# Fitting a Nanobody to a SmpA/OmlA Lipoprotein

A surface that mixes nonpolar patches with charges of both signs poses a chemical problem: a binder must cover the patches without stranding polar groups away from water. Our target, a SmpA/OmlA domain-containing lipoprotein from Burkholderiales, presents such a site across its helices and strands. All structures and binding effects described here are computed and would need experimental confirmation.

Target sequence: MRRWWILIVLSLAACAAPPPLPGQPEAEVLARWGTPTARYAMPGGVTRLEFATGPYGRTTWMVDVDAAGRVTAANQVLNEASFAAFQAHAAGMTREQLLRTLGTPGERRSGGWQGGEVWSWRYPTNDCLWFQVSIGADGIVRDGAYGIDPRCDAPSDRAPQ

Starting nanobody: EVQLQASGGGFVQPGGSLRLSCAASGSLSSLFAVGWFRQAPGKEREFVSAIELLLGGNSYYADSVKGRFTISRDNSKNTVYLQMNSLRAEDTATYYCAPIKFGFDEPDYDYWGQGTQVTVSS

The predicted pose of the binder on its target:
């Protein structure tokens, strides 16, 4: 009566960690993912927990928890769909809105156009690209665009043709 | 410039339901978020619910309405909805919708449309 062989086969499932689920206690998220890289106040007493893996990692998870400490949403925000949605709203966005949308950047550079900043995020892609946001000295987003990632392994990161 | 107009209020018995509409004069996609607020006579205006219009589309609720109210959007109709179920006398108020820029439980004070009256009585 040895059924352990079936359980061993099932343990070979994908290595990707599952995202936090709605209703899950915040304490379980923290036990699994550690200290958030940032926390943001959101409407209705919700706190947005940031789990950024930059500058070298390619993901940022935003986990919303309510005042009772329960997960209400979880999103990986660094992807082309998010960047396209961001670009539709980018001009006029504040730095605080940008942080709540894409999270802490992997890299920041001062001295952009007219004394502003350029914030950059790596994301899951086969191309040698990262997403960059130009922020004026007034703290207002000017635009967002893709650029060549200076640290990616561009030839090795692309699918062979 | 997007303007918001609340509608769909009325009289309803306790335990009843109403759906409020927040119609936008332009594209909802130009807004960061939309919030519902209410004010009863002699009371301060209070946060009810909000929906993000970017990324994820997350929804937010005051504790007093959580589990009874559902906020949603229909981009094809440029409208945000508030479905109010299991209504109580305490939900009697004028309801407003407004854009949210800052002050995460507060409306953008630069814009207030007319509200819609919800009355819950036996």
């Amino acid at each position: 009566m040895r059924r352990w062989w079936i359980l061993i086969v099932l343990s070979l499932a994908a290595c990707a960690a599952p995202p936090p689920l709605p209703g899950q206690p915040e304490a379980e998220v923290l036990a699994r993912w550690g200290t958030p890289t940032a926390r943001y106040a959101m409407p209705g007493g919700v706190t947005r927990l940031e789990f950024a893996t930059g500058p070298y990692g390619r993901t940022t998870w935003m986990v919303d928890v309510d005042a009772a400490g329960r997960v209400t949403a979880a999103n990986q925000v660094l992807n082309e769909a998010s960047f396209a949605a961001f670009q539709a709203h980018a001009a006029g966005m504040t730095r605080e809105q940008l942080l709540r949308t894409l999270g802490t950047p992997g890299e920041r550079r001062s001295g952009g156009w007219q004394g502003g900043e350029v914030w950059s995020w790596r994301y899951p892609t086969n191309d040698c690209l990262w997403f960059q946001v130009s922020i004026g000295a007034d703290g207002i987003v000017r635009d967002g665009a893709y650029g060549i990632d200076p640290r990616c392994d561009a030839p090795s990161d692309r699918a062979p043709q | 410039e997007v303007q918001l107009q609340a509608s769909g209020g009325g009289f309803v018995q306790p335990g009843g339901s109403l759906r409020l509409s927040c119609a936008a004069s332009g594209s909802l996609s130009s807004l960061f978020a939309v919030g519902w607020f209410r004010q009863a006579p002699g009371k301060e205006r209070e946060f009810v619910s909000a929906i993000e219009l970017l990324l994820g589309g997350n929804s937010y609720y005051a504790d007093s309405v959580k589990g009874r109210f559902t906020i949603s959007r229909d981009n094809s109709k440029n409208t945000v909805y508030l479905q109010m179920n299991s209504l109580r006398a305490e939900d009697t108020a004028t309801y407003y919708c407004a854009p949210i820029k800052f002050g995460f439980d507060e409306p953008d004070y630069d814009y207030w449309g007319q509200g819609t009256q919800v009355t819950v009585s036996s």

Residues are numbered sequentially along each chain, without an antibody numbering scheme. Each mutant is built from and compared with the best design so far, called the template.

## 1. F32R and L54W

In the starting nanobody, F32 of CDR1 rests on target Q97, and L54 of CDR2 on target H89. The F32R/L54W mutant is predicted to bind far worse than the template. It has no reliable bound model, so contacts cannot explain the loss, and neither change can be blamed individually.

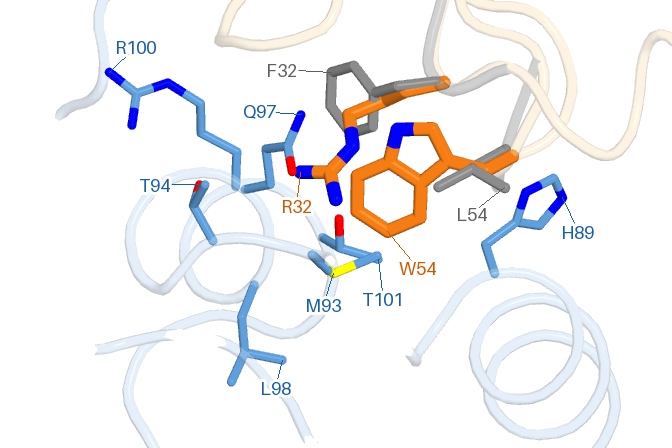
F32R and L54W overlaid on the template's pose, with old side chains gray, new ones orange, and target residues including H89 and Q97 blue. Here and below, any dashes link polar atoms that lie close in one sampled model; the text follows the consensus of the predictions, so the two can differ.

## 2. E52S and F104T

Binder E52 in CDR2 forms a salt bridge with target R48, close to target D64, while F104 in CDR3 lies against target M42, P43 and R100. Modeling suggests that with E52S and F104T the binder loses much of its affinity. No dependable pose emerges. Removing the salt bridge is a plausible cause, although F104T may contribute.

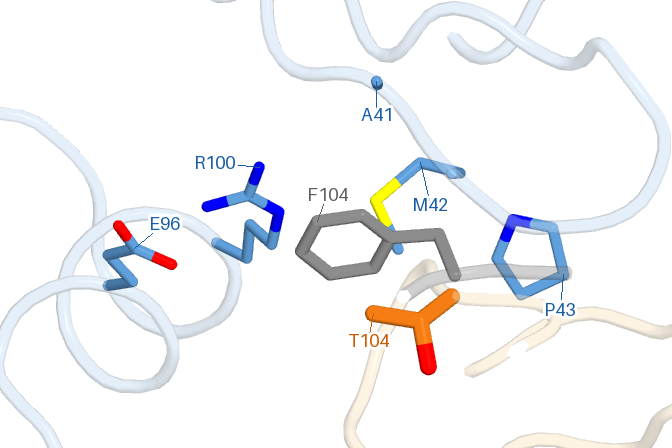
F104T overlaid on the template's pose, near target M42, P43 and R100.

## 3. N58H and D105Y

N58 in CDR2 hydrogen-bonds to target D64 and N75, and D105 in CDR3 to the backbone of target G44. Together, N58H and D105Y appear highly detrimental to predicted binding. The mutant cannot be placed with confidence. Rigid rings may fail to reproduce the hydrogen-bond geometry of the smaller residues.

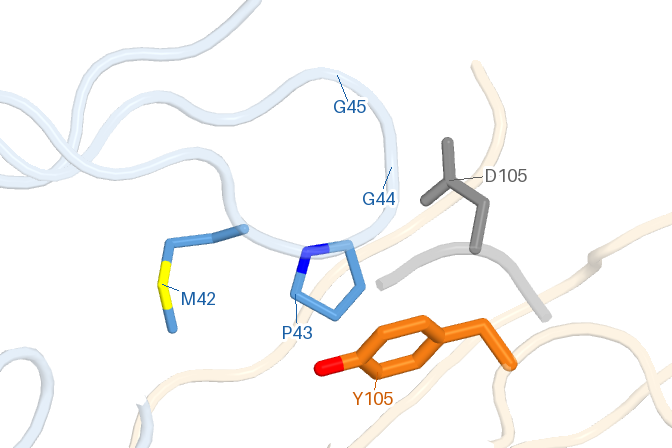
D105Y overlaid on the template's pose, beside target P43, G44 and G45.

## 4. F32A and G56L

Binder F32 contacts target Q97, whereas G56 in CDR2 only grazes target N75. Combining F32A with G56L seems to hurt modeled binding. Binder L56 reaches target R48, N75 and V77, and binder F102 gains target R100, but A32 nearly loses target Q97. The added packing may not repay the loss of the ring, or leucine may shield polar groups from water.

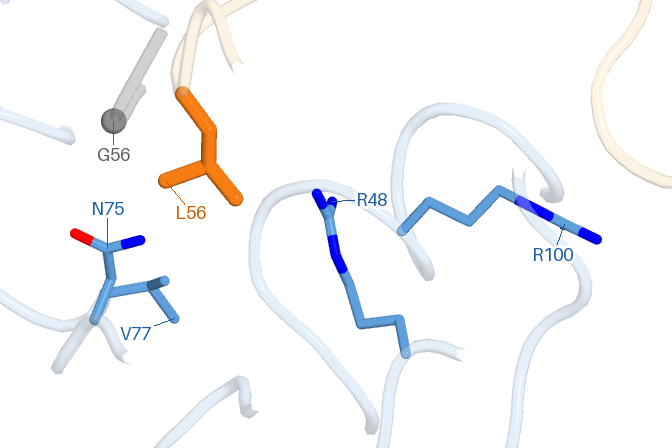
G56L beside target R48, N75 and V77.

## 5. N58E and F102W

Binder N58 hydrogen-bonds to target D64 and N75, and F102 in CDR3 touches target T94. Against the template, the N58E/F102W mutant's computed binding is judged worse. Binder W102 spreads over target M42, P43, Q97 and R100, and binder I100 meets target P43, but E58 merely rests on target A73. Losing hydrogen bonds and bringing an acid toward target D64 may outweigh the wider packing.

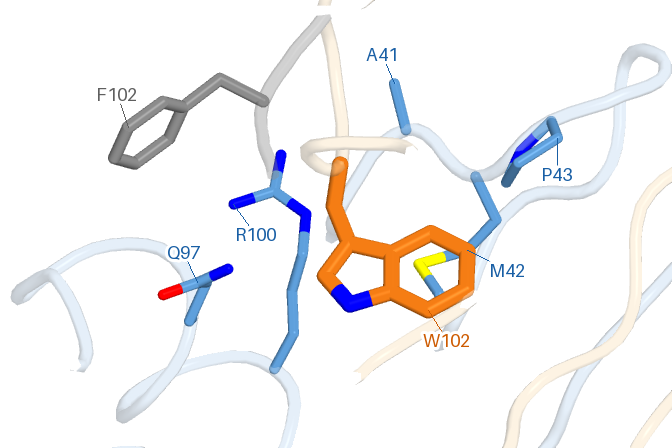
F102W near target M42, P43, Q97 and R100, with the old binder laid onto the new pose.

## 6. L54W and F104P

The template is still the starting design, with L54 on target H89 and F104 on target M42, P43 and R100. Modeling suggests that with L54W and F104P the binder gains affinity, and this mutant becomes the template.

Binder W54 covers target F86, H89 and M93, while P104 only brushes target E96 and R100. Elsewhere in CDR3, F102 gains target R100 and P107 gains target M42. The broad indole probably suits its aromatic and sulfur-containing neighbors, and proline may favor a useful loop shape, but their contributions cannot be separated.

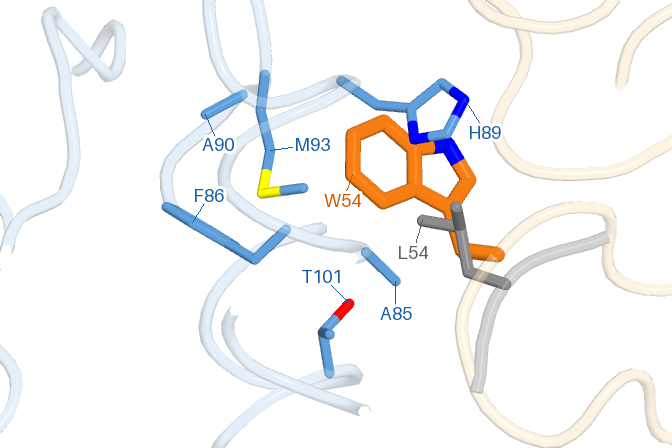
L54W among target F86, H89 and M93.

## 7. F32Y

F32Y adds a hydroxyl to the binder ring that lies on target Q97. The change appears inconsequential for predicted binding and is not kept. Binder Y32 contacts target M93 and Q97 and hydrogen-bonds to target T101, while binder L55 leaves target S82. Gains and losses may cancel, especially since a new hydrogen bond often just replaces one with water.

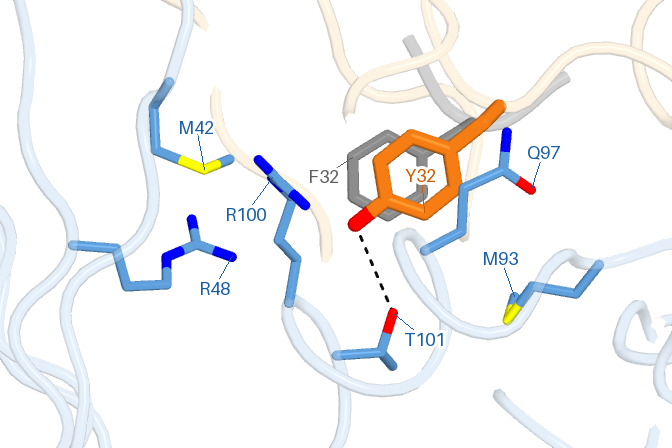
F32Y near target M93, Q97 and T101.

## 8. P104Y

Binder P104 makes only glancing contact with target E96 and R100. The P104Y change seems to hurt modeled binding severely. Tyrosine finds no stable partner, binder S29 loses its packing on target H89, and binder P107 leaves target M42. Since proline touches so little, its value probably lies in restricting the CDR3 backbone.

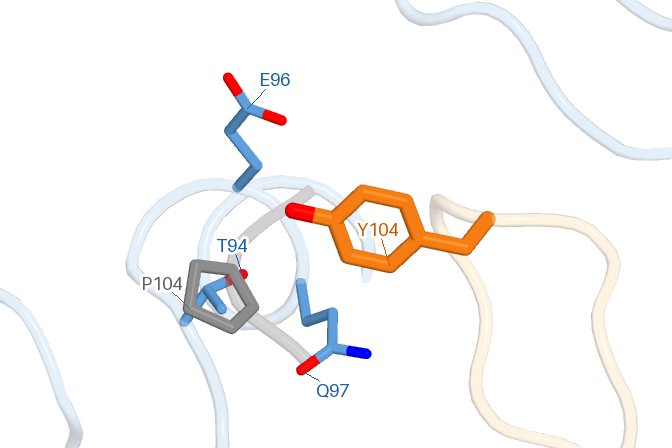
P104Y near target T94, E96 and Q97, with the old binder laid onto the new pose.

## 9. L55G and I100L

L55 in CDR2 sits against target S82 and T101, and I100 in CDR3 against target P43. The L55G/I100L mutant's predicted binding is judged worse than the template's. Binder G55 scarcely reaches target A85, and L100 only skims target P43. Binder N58 gains a hydrogen bond to target N75, but binder S29 and P107 lose their packing. Looser nonpolar contact at either changed position could be responsible.

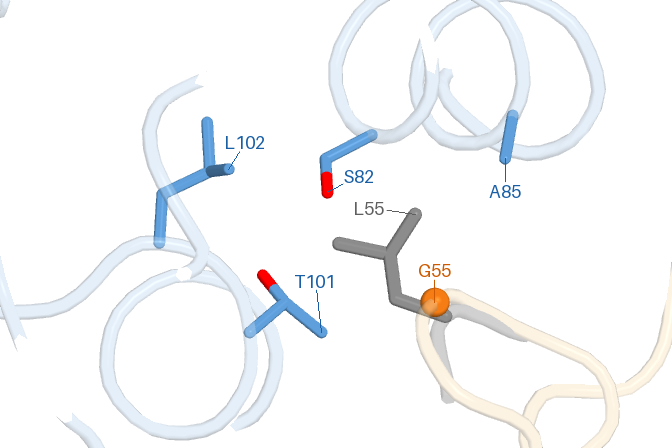
L55G near target S82, A85 and T101.

## 10. I100G

I100G removes the binder side chain that leans on target P43. Modeling suggests that the binder loses affinity. G100 makes no lasting contact and the pose shifts: binder A50 leaves target P43, and binder F32 moves from target Q97 to H89 and M93. Isoleucine may therefore brace the binding orientation in a way that flexible glycine cannot.

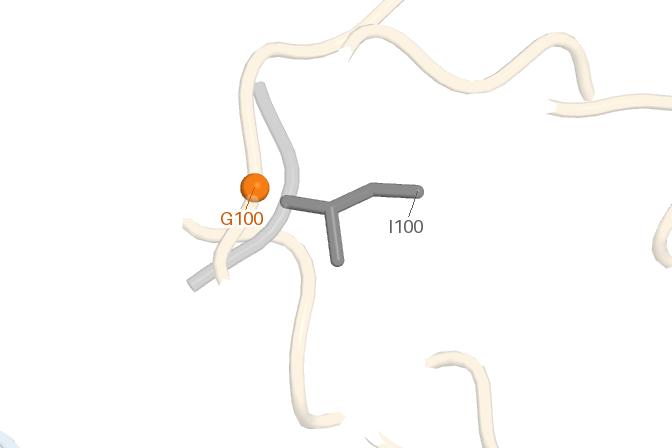
I100G with the old binder laid onto the new pose and no target residue close enough to draw.

## 11. S29D and A33G

In CDR1, S29 touches target H89, while A33 has no persistent target contact. S29D with A33G appears beneficial to predicted binding, and both are carried forward. Binder D29 still touches target H89, G33 remains out of contact, and binder F102 loses target P43. These contacts do not explain the gain. Aspartate might complement the histidine, or glycine might let the loop relax.

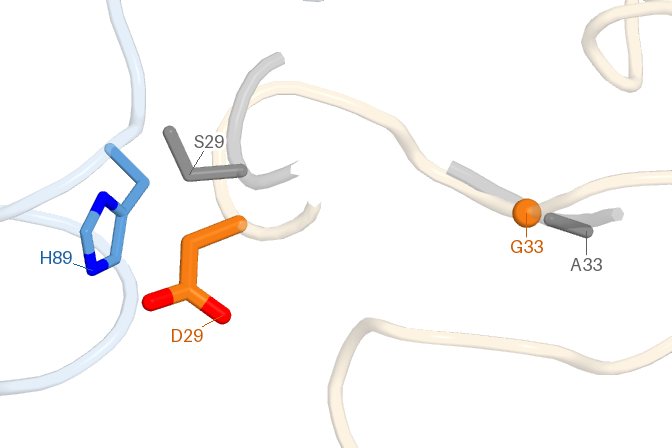
S29D and A33G with target H89.

## 12. K101R and F102L

In CDR3, K101 lightly touches target Q97, and F102 now lies across target M42, Q97 and R100. Pairing K101R with F102L seems to hurt computed binding. Binder R101 has no steady partner, L102 loses target M42, and binder W54 loses target A85, F86 and T101. The phenyl ring may help seat the wider interface, though the arginine could also be responsible.

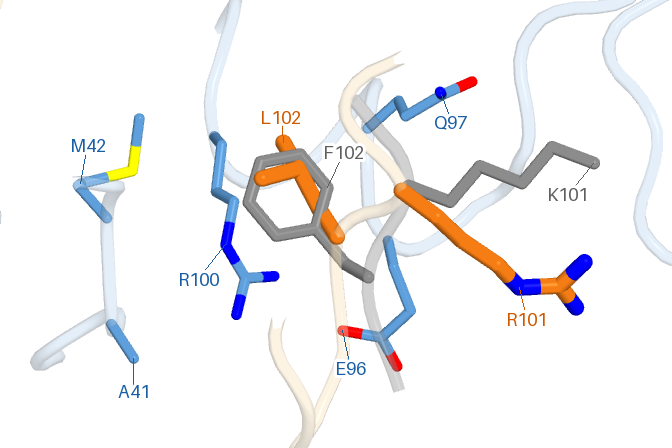
K101R and F102L near target M42, Q97 and R100.

## 13. F32R

In the current template, binder F32 rests against target Q97 and T101. The F32R mutant's predicted binding is judged better, and it becomes the template.

Binder R32 both packs against and hydrogen-bonds to target T101, despite approaching the like charge of target R48. Binder N58 and Y60 gain hydrogen bonds to target N75 and D64, respectively, and binder S30 replaces D29 on target H89. Tyrosine also bonds to target T101 without benefit, so these wider adjustments may matter more. Mutant 1 contains both R32 and W54 as well, which suggests that their value depends on the accompanying changes at binder positions 29, 33 or 104.

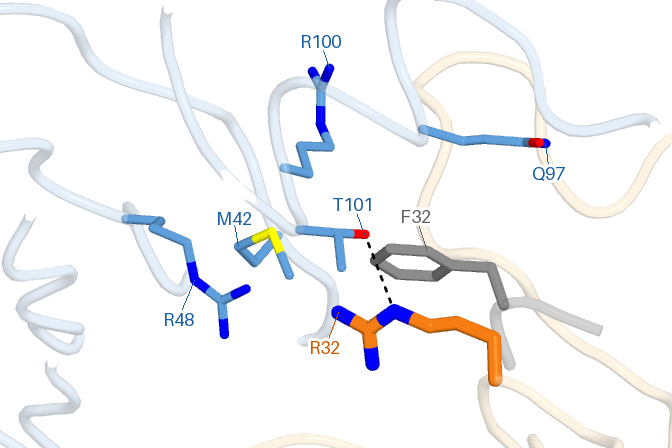
F32R near target R48, Q97 and T101.

## 14. S30A and P104L

Binder S30 lies against target H89, and binder P104 now sits on target E96 and R100. Modeling suggests that with S30A and P104L the binder loses affinity sharply. No trustworthy pose is available. The loss echoes P104Y and is consistent with a structural role for proline, although S30A may share the blame.

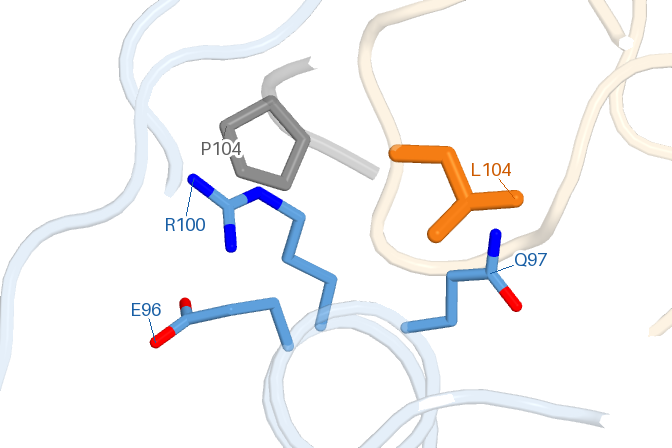
P104L overlaid on the template's pose, near target E96, Q97 and R100.

## 15. E52I and K101L

Binder E52 pairs with target R48, and binder K101 leans on target Q97. E52I with K101L appears strongly detrimental to predicted binding. The bound arrangement is uncertain. As in mutant 2, the salt bridge is removed alongside another change, so its importance is likely but not isolated.

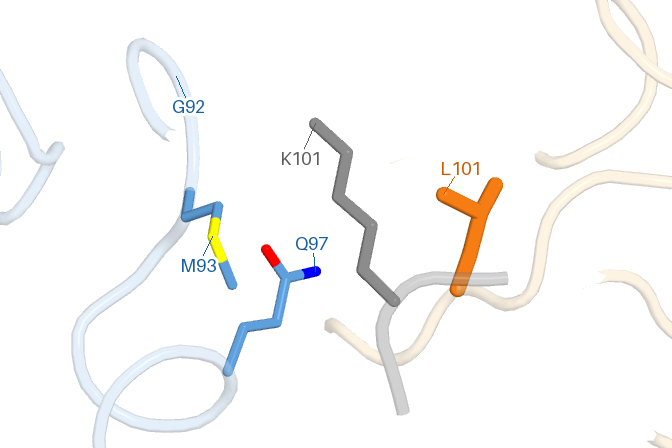
K101L overlaid on the template's pose, near target G92, M93 and Q97.

## 16. R32Y and G103D

Binder R32 hydrogen-bonds to target T101, while G103 in CDR3 just brushes target Q97 and R100. Combining R32Y with G103D seems to hurt modeled binding. Binder Y32 rests on target Q97, and D103 hydrogen-bonds to target T94. However, binder D103 and D105 both lie near target E96, and binder F102 loses its backbone hydrogen bond to target R100. Crowded negative charges, altered loop geometry or the missing arginine could each contribute.

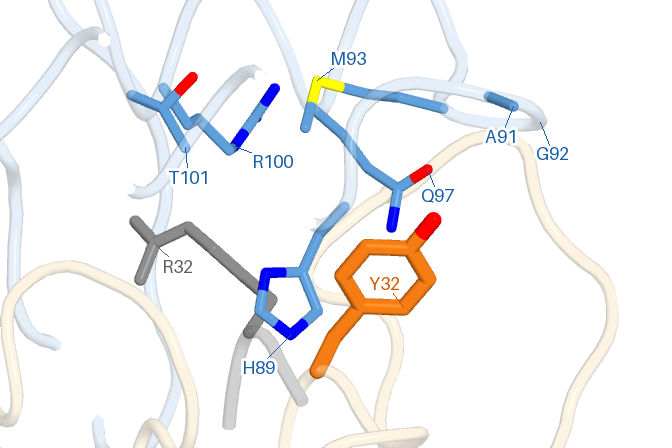
R32Y near target M93, Q97 and T101.

## 17. D29R and I100D

Binder D29 and I100 now make only marginal contact with target H89 and P43, respectively. The D29R/I100D mutant's computed binding is judged far worse than the template's. Without a credible pose, explanations are tentative: the charge reversal may disturb CDR1, or aspartate may be costly to bury beside the target's proline.

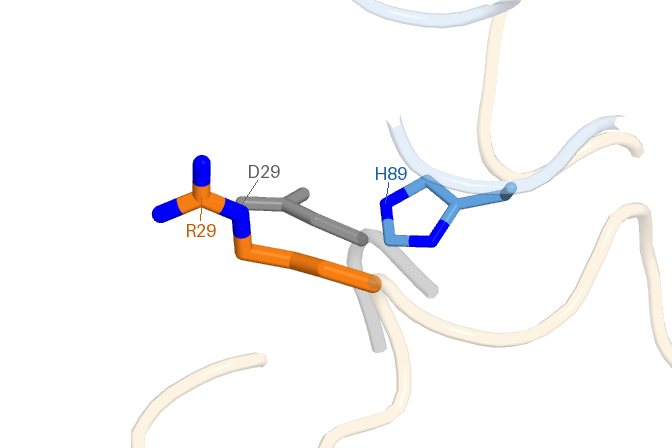
D29R overlaid on the template's pose, beside target H89.

## What this target wants from a binder

The best design is mutant 13, which carries S29D, F32R, A33G, L54W and F104P. It is predicted to bind far better than the start, with a confidently modeled interface.

Final sequence: EVQLQASGGGFVQPGGSLRLSCAASGSLDSLRGVGWFRQAPGKEREFVSAIELWLGGNSYYADSVKGRFTISRDNSKNTVYLQMNSLRAEDTATYYCAPIKFGPDEPDYDYWGQGTQVTVSS

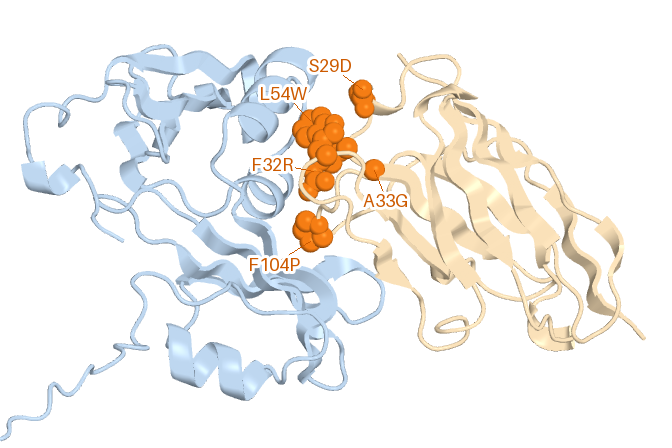
The final complex, with the target pale blue, the binder pale orange, and side chains that differ from the start as orange spheres.

On the target's helical side, the predictions favor a broad aromatic at binder position 54, covering target A85, F86, H89 and M93, with leucine beside it at 55. In the final background, they prefer arginine at binder position 32, reaching target T101.

Along the strands, the favored design keeps polar partners: binder E52 for target R48, binder N58 for target D64 and N75, and framework Y60 for target R48 and D64. Binder F47, Y60 and F102 supply aromatic packing around target P43.

The predictions also favor residues that may shape the binder's loops: proline at 104, isoleucine at 100, and D29 together with G33. They argue directly against tyrosine at 104 and glycine at 100. Paired changes also caution against removing the acid at 52, replacing N58, shrinking L55 or F102, or adding acids at 100 or 103. Extra contacts alone do not ensure better predicted binding, and each change must be judged in the template that will carry it.